A binder for this site on acireductone dioxygenase faced a mixed chemical problem. Aromatic and aliphatic side chains lay among charged ones and stretches of accessible backbone, so covering the greasy surface also meant accommodating the polar groups beside it. All structures and effects described here were predicted, and none was measured.

Target sequence: MSHLTVYRDDDPDDIVLRTDDAAVIADALRGIGARFERWDSPVVPPLDATPDAVLNTYRPYLDELMGETGAGSADVVRINAATPNLTALRDKFLSEHTHSEDEVRFFVHGSGNFVLHVDGRVYDVCCTAGDLISVPRGTPHWFDAGLSPDVVALRVFTDTTGWIADYTGDDIARRFPVS

Starting minibinder, 94 residues: MKKSKIDFDDFKDFYEAVFFLAFAAAFGLVTKEDMEDFVEKYKDELEKISDEELIKEVKEKQGDEYKELEKAYGKAALKALKELIKELKKILKR

Here is the predicted structure of the unmutated complex.
Amino acid sequence: MSHLTVYRDDDPDDIVLRTDDAAVIADALRGIGARFERWDSPVVPPLDATPDAVLNTYRPYLDELMGETGAGSADVVRINAATPNLTALRDKFLSEHTHSEDEVRFFVHGSGNFVLHVDGRVYDVCCTAGDLISVPRGTPHWFDAGLSPDVVALRVFTDTTGWIADYTGDDIARRFPVS
Amino acid sequence: MKKSKIDFDDFKDFYEAVFFLAFAAAFGLVTKEDMEDFVEKYKDELEKISDEELIKEVKEKQGDEYKELEKAYGKAALKALKELIKELKKILKR
């Protein structure tokens, strides 16, 4: 079940908010410029569905989302035990960074934690299937897919600028709970 | 930035390094410094090969790992590789 834990950024034991109420999660994230929604999913594709089958399942939602955000493209990302170089990839995910484009993800299968660092607080958002999250451009954040990841998500983007990360150099992600 | 920095000595060759960069780029995890460091290390290799031949060689040399990426990402895998190669070639020409 999707949930939010908010910490002060200097104390991982100081929880200022913990909730699994979708409306409360959405309100808290809106307060920092981020978006969270729980969508009613259509028939969920099998975990082994091809990327094209997954995209086709969600095409009307993707078209609407791309219209709302101005994105021109959508694709599928997967992280699981077969992912190449998973250890190196996890090290990059668990390092605080920003992007020059909004990061928009809709979870189809599994779960992952988008962790946002804003105004002296750490917002740890556990996203699950059916969740949409948007992290505003320039927001320091990291992603935790867990030690045994099994995630399928849709993303929307404009072009290759969404490929570039700017790492802050702060090791803060390692000072907060990881899955 | 130690944990996030790519050490290109960790890869067995040019093709494995390109493959990892393309895969990391698909997740939005590549820096401009990563690409500049790649180009500096592999300038000669990158200058000698066309985009099409590099794609072909990555597919062949990465074998099963590329097939797993292709199963996971479909057409997006090839798109990510093509776009990464374009960006690396732009840096090379500077």

At the start, the binder's first helix and the following loop lay against target residues including L89, K92, F93 and W163. Its fourth and fifth helices reached the target strand from D75 to R78, and its N-terminal loop ran near target Y167 and R174. Each candidate was built on the best design so far, called the baseline, and compared with it.

## Candidate 1: L29G

The predicted effect of L29G on binding was severely detrimental. Binder L29, in the loop after the first helix, had rested against target K92 and F93 while its backbone hydrogen-bonded to K92. The glycine variant could not be placed reliably on the target. Losing the side chain probably removed packing and loosened the loop, and leucine was kept.

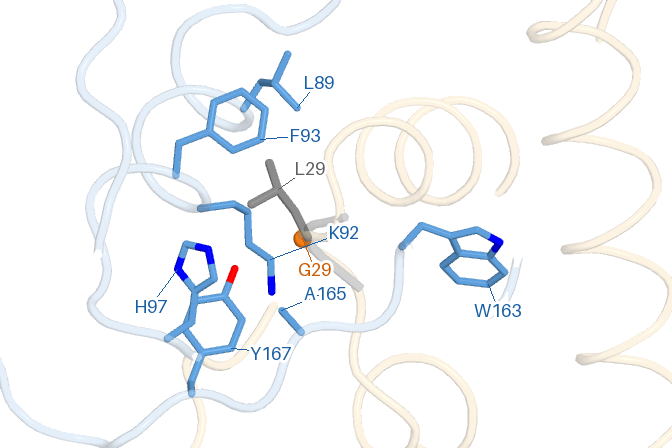
L29G near target K92, F93 and W163, with the old side chain in gray, the new in orange and target residues in blue. Throughout, dashed lines are the polar contacts of just the one model drawn; the description keeps to bonds found in a majority of the models.

## Candidate 2: A80L

Predicted affinity improved after A80L. In the binder's fifth helix, alanine had made no lasting target contact, whereas leucine reached target W163. Covering that indole ring may have outweighed two losses elsewhere: binder F23 left target L89, and binder Y73 lost its hydrogen bond to the target R78 backbone. This became the baseline.

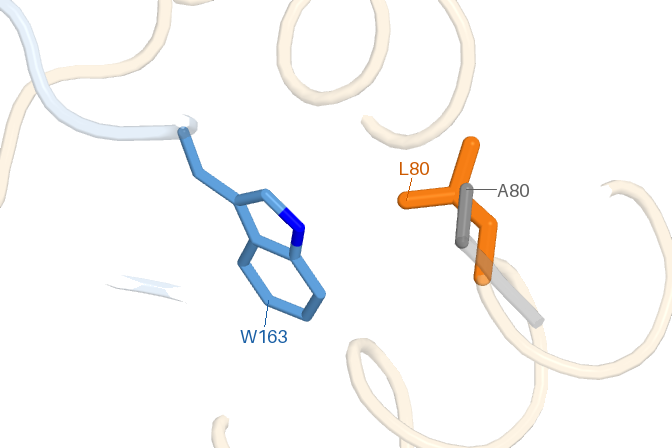
A80L beside target W163.

## Candidate 3: K3R/E87Q

K3R/E87Q left modelled binding about unchanged. Binder K3, in the N-terminal loop, had only grazed target D91 and S95. Arginine formed a salt bridge with D91 but also sat near the positive target R174. In the fifth helix, E87Q weakened contact with target W163. Gains and costs may have cancelled, and neither edit was retained.

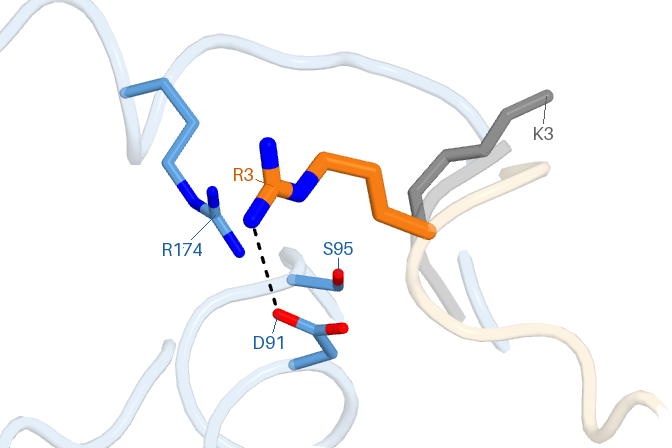
K3R with target D91, S95 and R174.

## Candidate 4: Y73H

Y73H made for a binder of much the same predicted strength. The tyrosine, in the fourth helix, had leaned on target V76 and V77. Histidine kept the V77 contact and hydrogen-bonded to the V76 backbone, while binder F20 lost touch with target L89. This looked like an even trade, and the baseline stood.

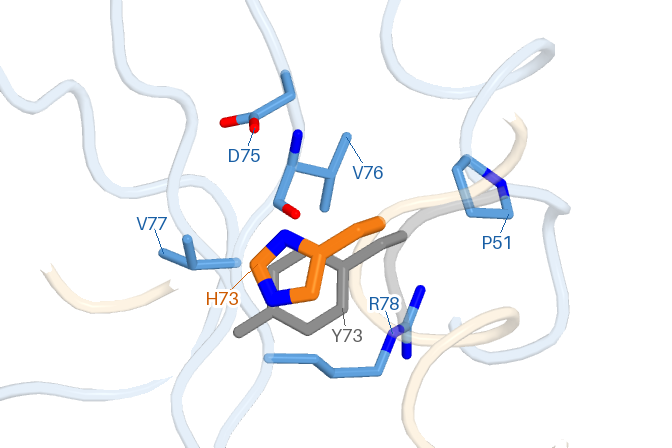
Y73H beside target V76, V77 and R78.

## Candidate 5: F27Y/L29Q

The binder bearing F27Y/L29Q underperformed the baseline in the predictions. In the first helix, tyrosine preserved the contacts of binder F27 with target I79, L89 and F93, adding V77 and a hydrogen bond to the R78 backbone. Binder Q29 hydrogen-bonded to target H97 and Y167, but the loop's backbone bonds to target W163 disappeared. The new polar contacts may not have repaid the cost of shedding water, though neither edit could be blamed alone. Both were dropped.

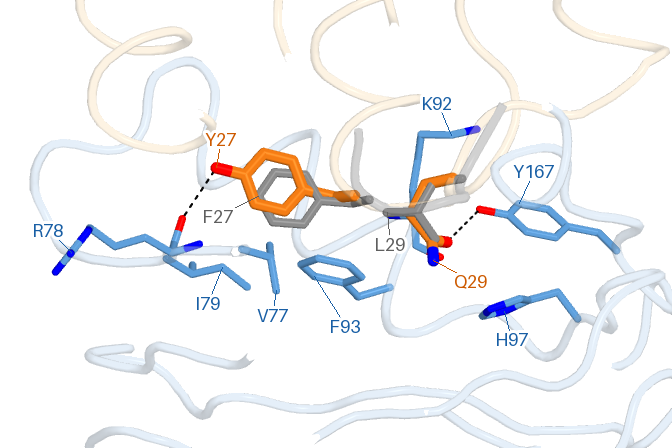
F27Y/L29Q among target R78, F93, H97 and Y167.

## Candidate 6: M1L/L29E

The computed effect of M1L/L29E on binding was detrimental. The binder's first residue lost a faint contact with target G169. Glutamate at binder position 29 still touched target F93 but no longer packed against K92, and the loop again lost its backbone bonds to target W163. A charge in a largely nonpolar setting was a plausible cause, although it was not tested separately. The pair was discarded.

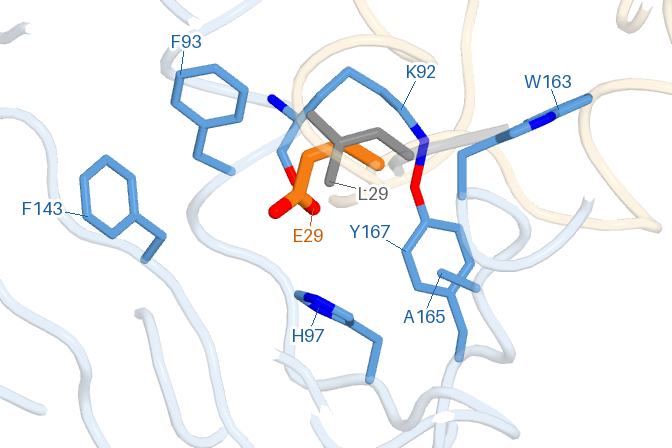
L29E near target K92, F93 and W163.

## Candidate 7: L29F/A72M

Expected affinity fell sharply after L29F/A72M. Binder F29 still met target K92 and F93 and added H97, but lost the backbone bond to W163. In the fourth helix, binder M72 kept target R78 and reached T83, while binder L80 came away from target W163. The rigid ring may have fitted the loop poorly despite being hydrophobic, though methionine could have contributed. Neither edit was kept.

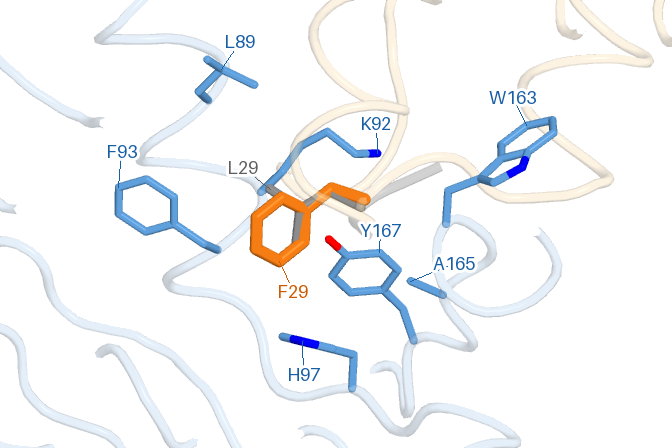
L29F among target K92, F93, H97 and W163.

## Candidate 8: K3S

K3S left predicted binding essentially as it was. Serine, like lysine, only brushed target D91 and S95. Together with the arginine result, this suggested that binder position 3 contributed little, and lysine stayed.

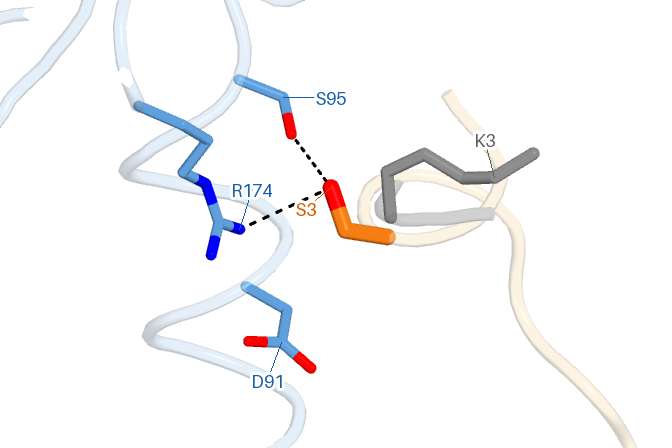
K3S with target D91, S95 and R174.

## Candidate 9: F23V/A25F

F23V/A25F made for a better predicted binder. The pair redistributed bulk along the first helix. Binder position 23 exchanged target T83 and P84 for L89, and position 25 exchanged target W163 for T160 and I164. The backbones of binder G28 and L29 gained hydrogen bonds to target H99 and Y167, respectively, although binder V30 and L84 lost their W163 contacts. The helix and loop seemed to have settled differently, with the credit belonging to the pair. Both edits entered the baseline.

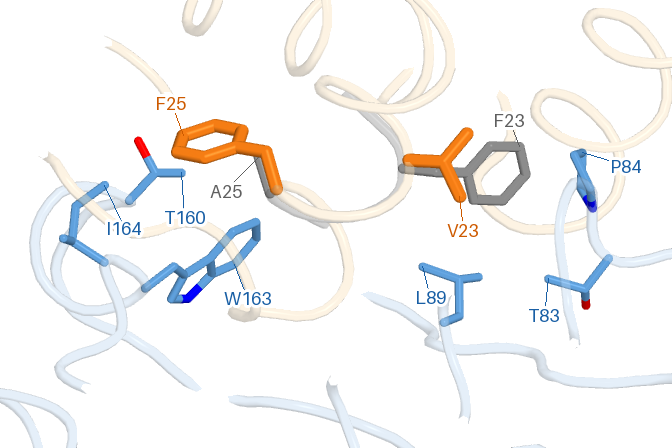
F23V/A25F with target T83, P84, L89, T160, W163 and I164.

## Candidate 10: A26L/T31S

The binder bearing A26L/T31S was predicted to outperform the baseline. Binder position 26, in the first helix, kept its backbone hydrogen bond to target R155, and loop position 31 stayed against target Y167. Elsewhere, binder Y73 regained its bond to the target R78 backbone, while binder E68 left target A82. The local contacts did not explain the gain. Both edits were carried forward.

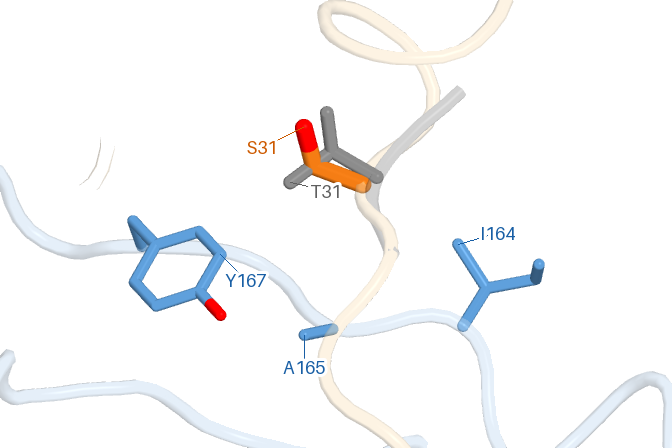
T31S beside target I164, A165 and Y167.

## Candidate 11: V30A/G74K

The modelled effect of V30A/G74K on binding was roughly neutral. Binder position 30 held target A165 through a hydrogen bond between backbones, which alanine also supplied. In another binder loop, K74 made fuller contact with target P51 than glycine had, without evident benefit. The baseline was unchanged.

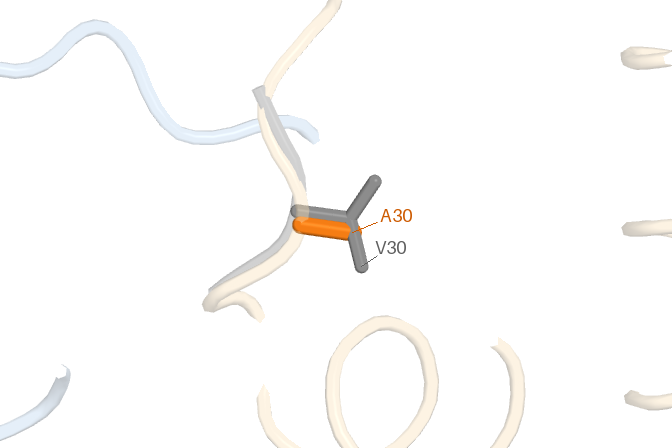
V30A, with no target residue near enough to be drawn.

## Candidate 12: L26Q

Computed affinity was about the same after L26Q. The hydrogen bond to target R155 came from the binder's backbone and survived the switch to a polar side chain, which probably explained the tolerance. Leucine remained.

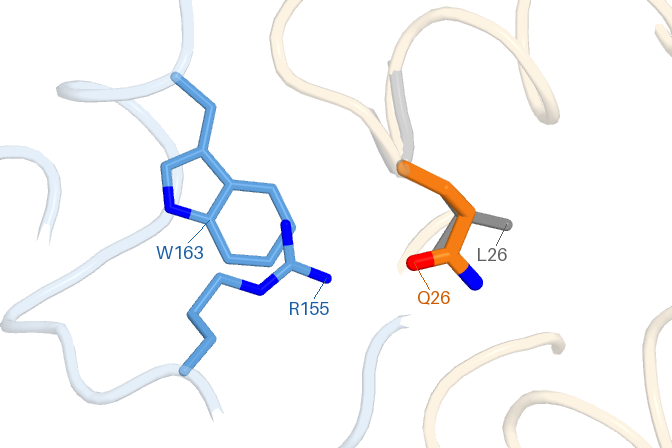
L26Q near target R155 and W163.

## Candidate 13: S31I

S31I greatly weakened predicted binding. Isoleucine kept serine's contact with target Y167 and added A165, while binder E83 lost its hydrogen bond to target T160. Serine and threonine, both accommodated at this loop position, are smaller and carry a hydroxyl. The larger, wholly nonpolar isoleucine may have crowded the loop or shielded polar groups from water. It was rejected.

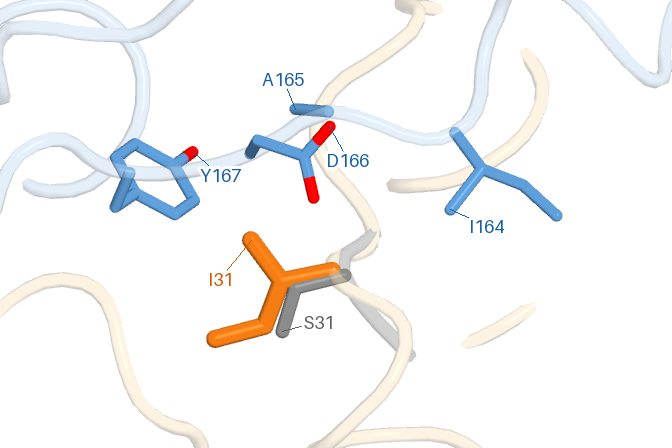
S31I beside target I164, A165, D166 and Y167.

## Candidate 14: E83L

E83L made for a binder of similar predicted affinity. Binder E83, in the fifth helix, had touched and hydrogen-bonded to target T160, which leucine scarcely reached. The bond therefore appeared dispensable, making its loss an unlikely explanation for the previous result. Glutamate was retained.

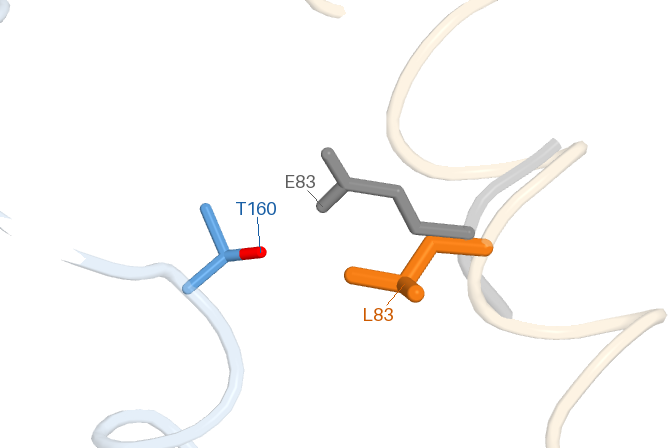
E83L beside target T160.

## Candidate 15: Y73H

The binder bearing Y73H outperformed the current baseline in the predictions. Tyrosine had contacted target V76 and V77 and bonded to the R78 backbone. Histidine bonded to the V76 backbone and lay against V77 and R78, while binder F25 lost target I164. The same edit had been neutral in candidate 4, where it did not pack against R78, so the intervening edits may have positioned the smaller ring more favorably. It joined the baseline.

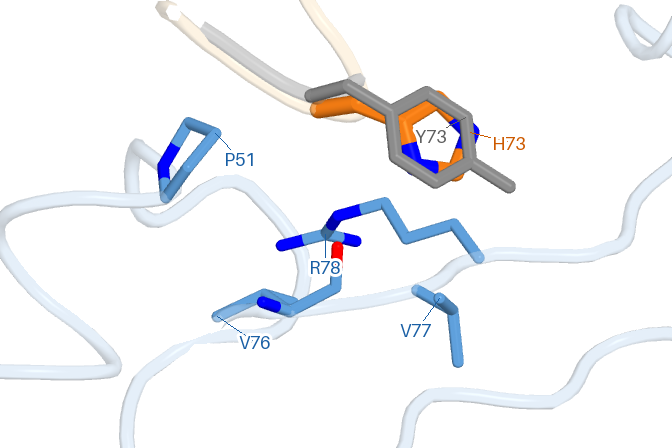
Y73H with target P51, V76, V77 and R78.

## Candidate 16: F27N/V30I

The predicted effect of F27N/V30I on binding was about neutral. Binder F27 had touched target R78, I79, T83, L89 and F93, of which asparagine kept only F93. Binder I30 preserved the backbone bond to target A165. New contacts, including binder F20 with target K92 and binder F25 with target W163, may have compensated for the missing ring. Neither edit was adopted.

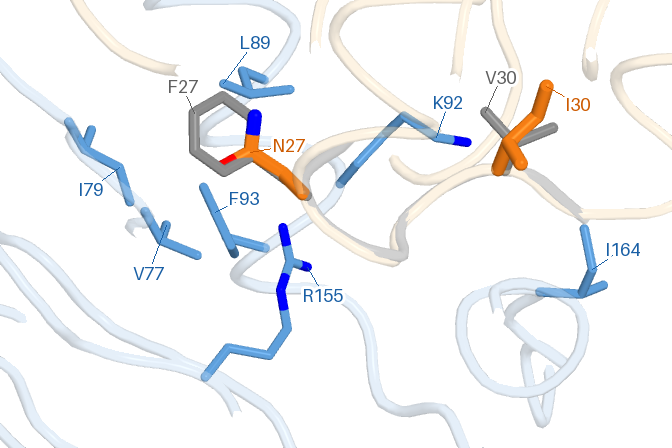
F27N/V30I among target I79, L89, F93 and I164.

## Candidate 17: L80A

Predicted affinity improved after L80A. Binder L80 had rested on target T160 and W163, whereas alanine only skimmed W163. However, binder F25 and L26 now packed against that tryptophan, and binder K79 reached target T160. Leucine had perhaps been useful while positions 25 and 26 were alanines, then obstructed their larger replacements. The return to alanine was kept.

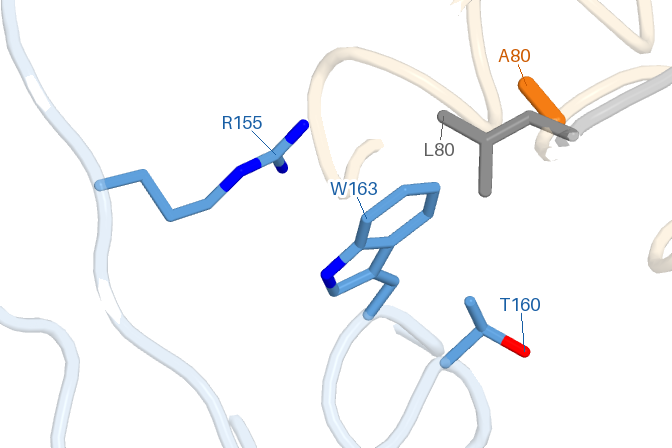
L80A near target R155, T160 and W163.

## The final design and the target's preferences

Candidate 17 was the best design overall and was predicted to bind far better than the start, from which it differed by F23V/A25F/A26L/T31S/Y73H.

Final sequence: MKKSKIDFDDFKDFYEAVFFLAVAFLFGLVSKEDMEDFVEKYKDELEKISDEELIKEVKEKQGDEYKELEKAHGKAALKALKELIKELKKILKR

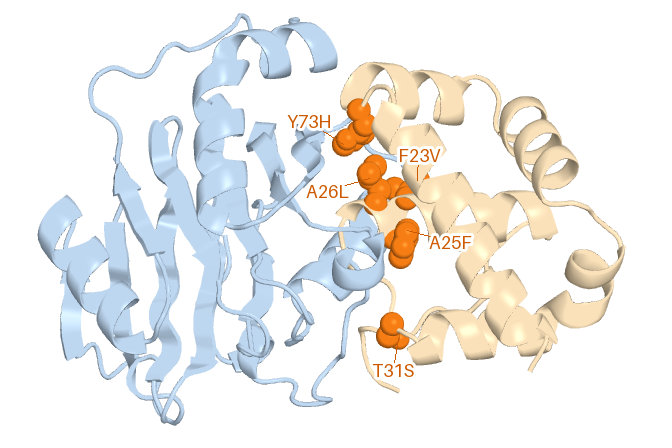
The final complex, with the target in pale blue, the binder in pale orange and side chains differing from the start as orange spheres.

The predictions favored a closely fitted binder loop at positions 28 to 31, its backbone hydrogen-bonded to target H99, K92, Y167 and A165. Binder position 29 did best with leucine against target K92 and F93. Every candidate with glycine, glutamine, glutamate or phenylalanine there fared worse, although only glycine was tested alone. Binder position 31 favored a small hydroxyl-bearing side chain beside target Y167, with isoleucine the one to avoid.

Around that loop, the predictions favored hydrophobic cover for target W163 from binder F25 and L26, with a small residue at position 80 once those were present. In that setting they also favored binder H73 along the target strand from V76 to R78. Binder F27 covered the target patch around I79, L89 and F93, yet proved replaceable in one paired candidate, and the changes tried at binder positions 3, 30, 74 and 83 offered little. Overall, the predictions favored side chains sized to suit their neighbors, and added contacts alone were a poor guide to improvement.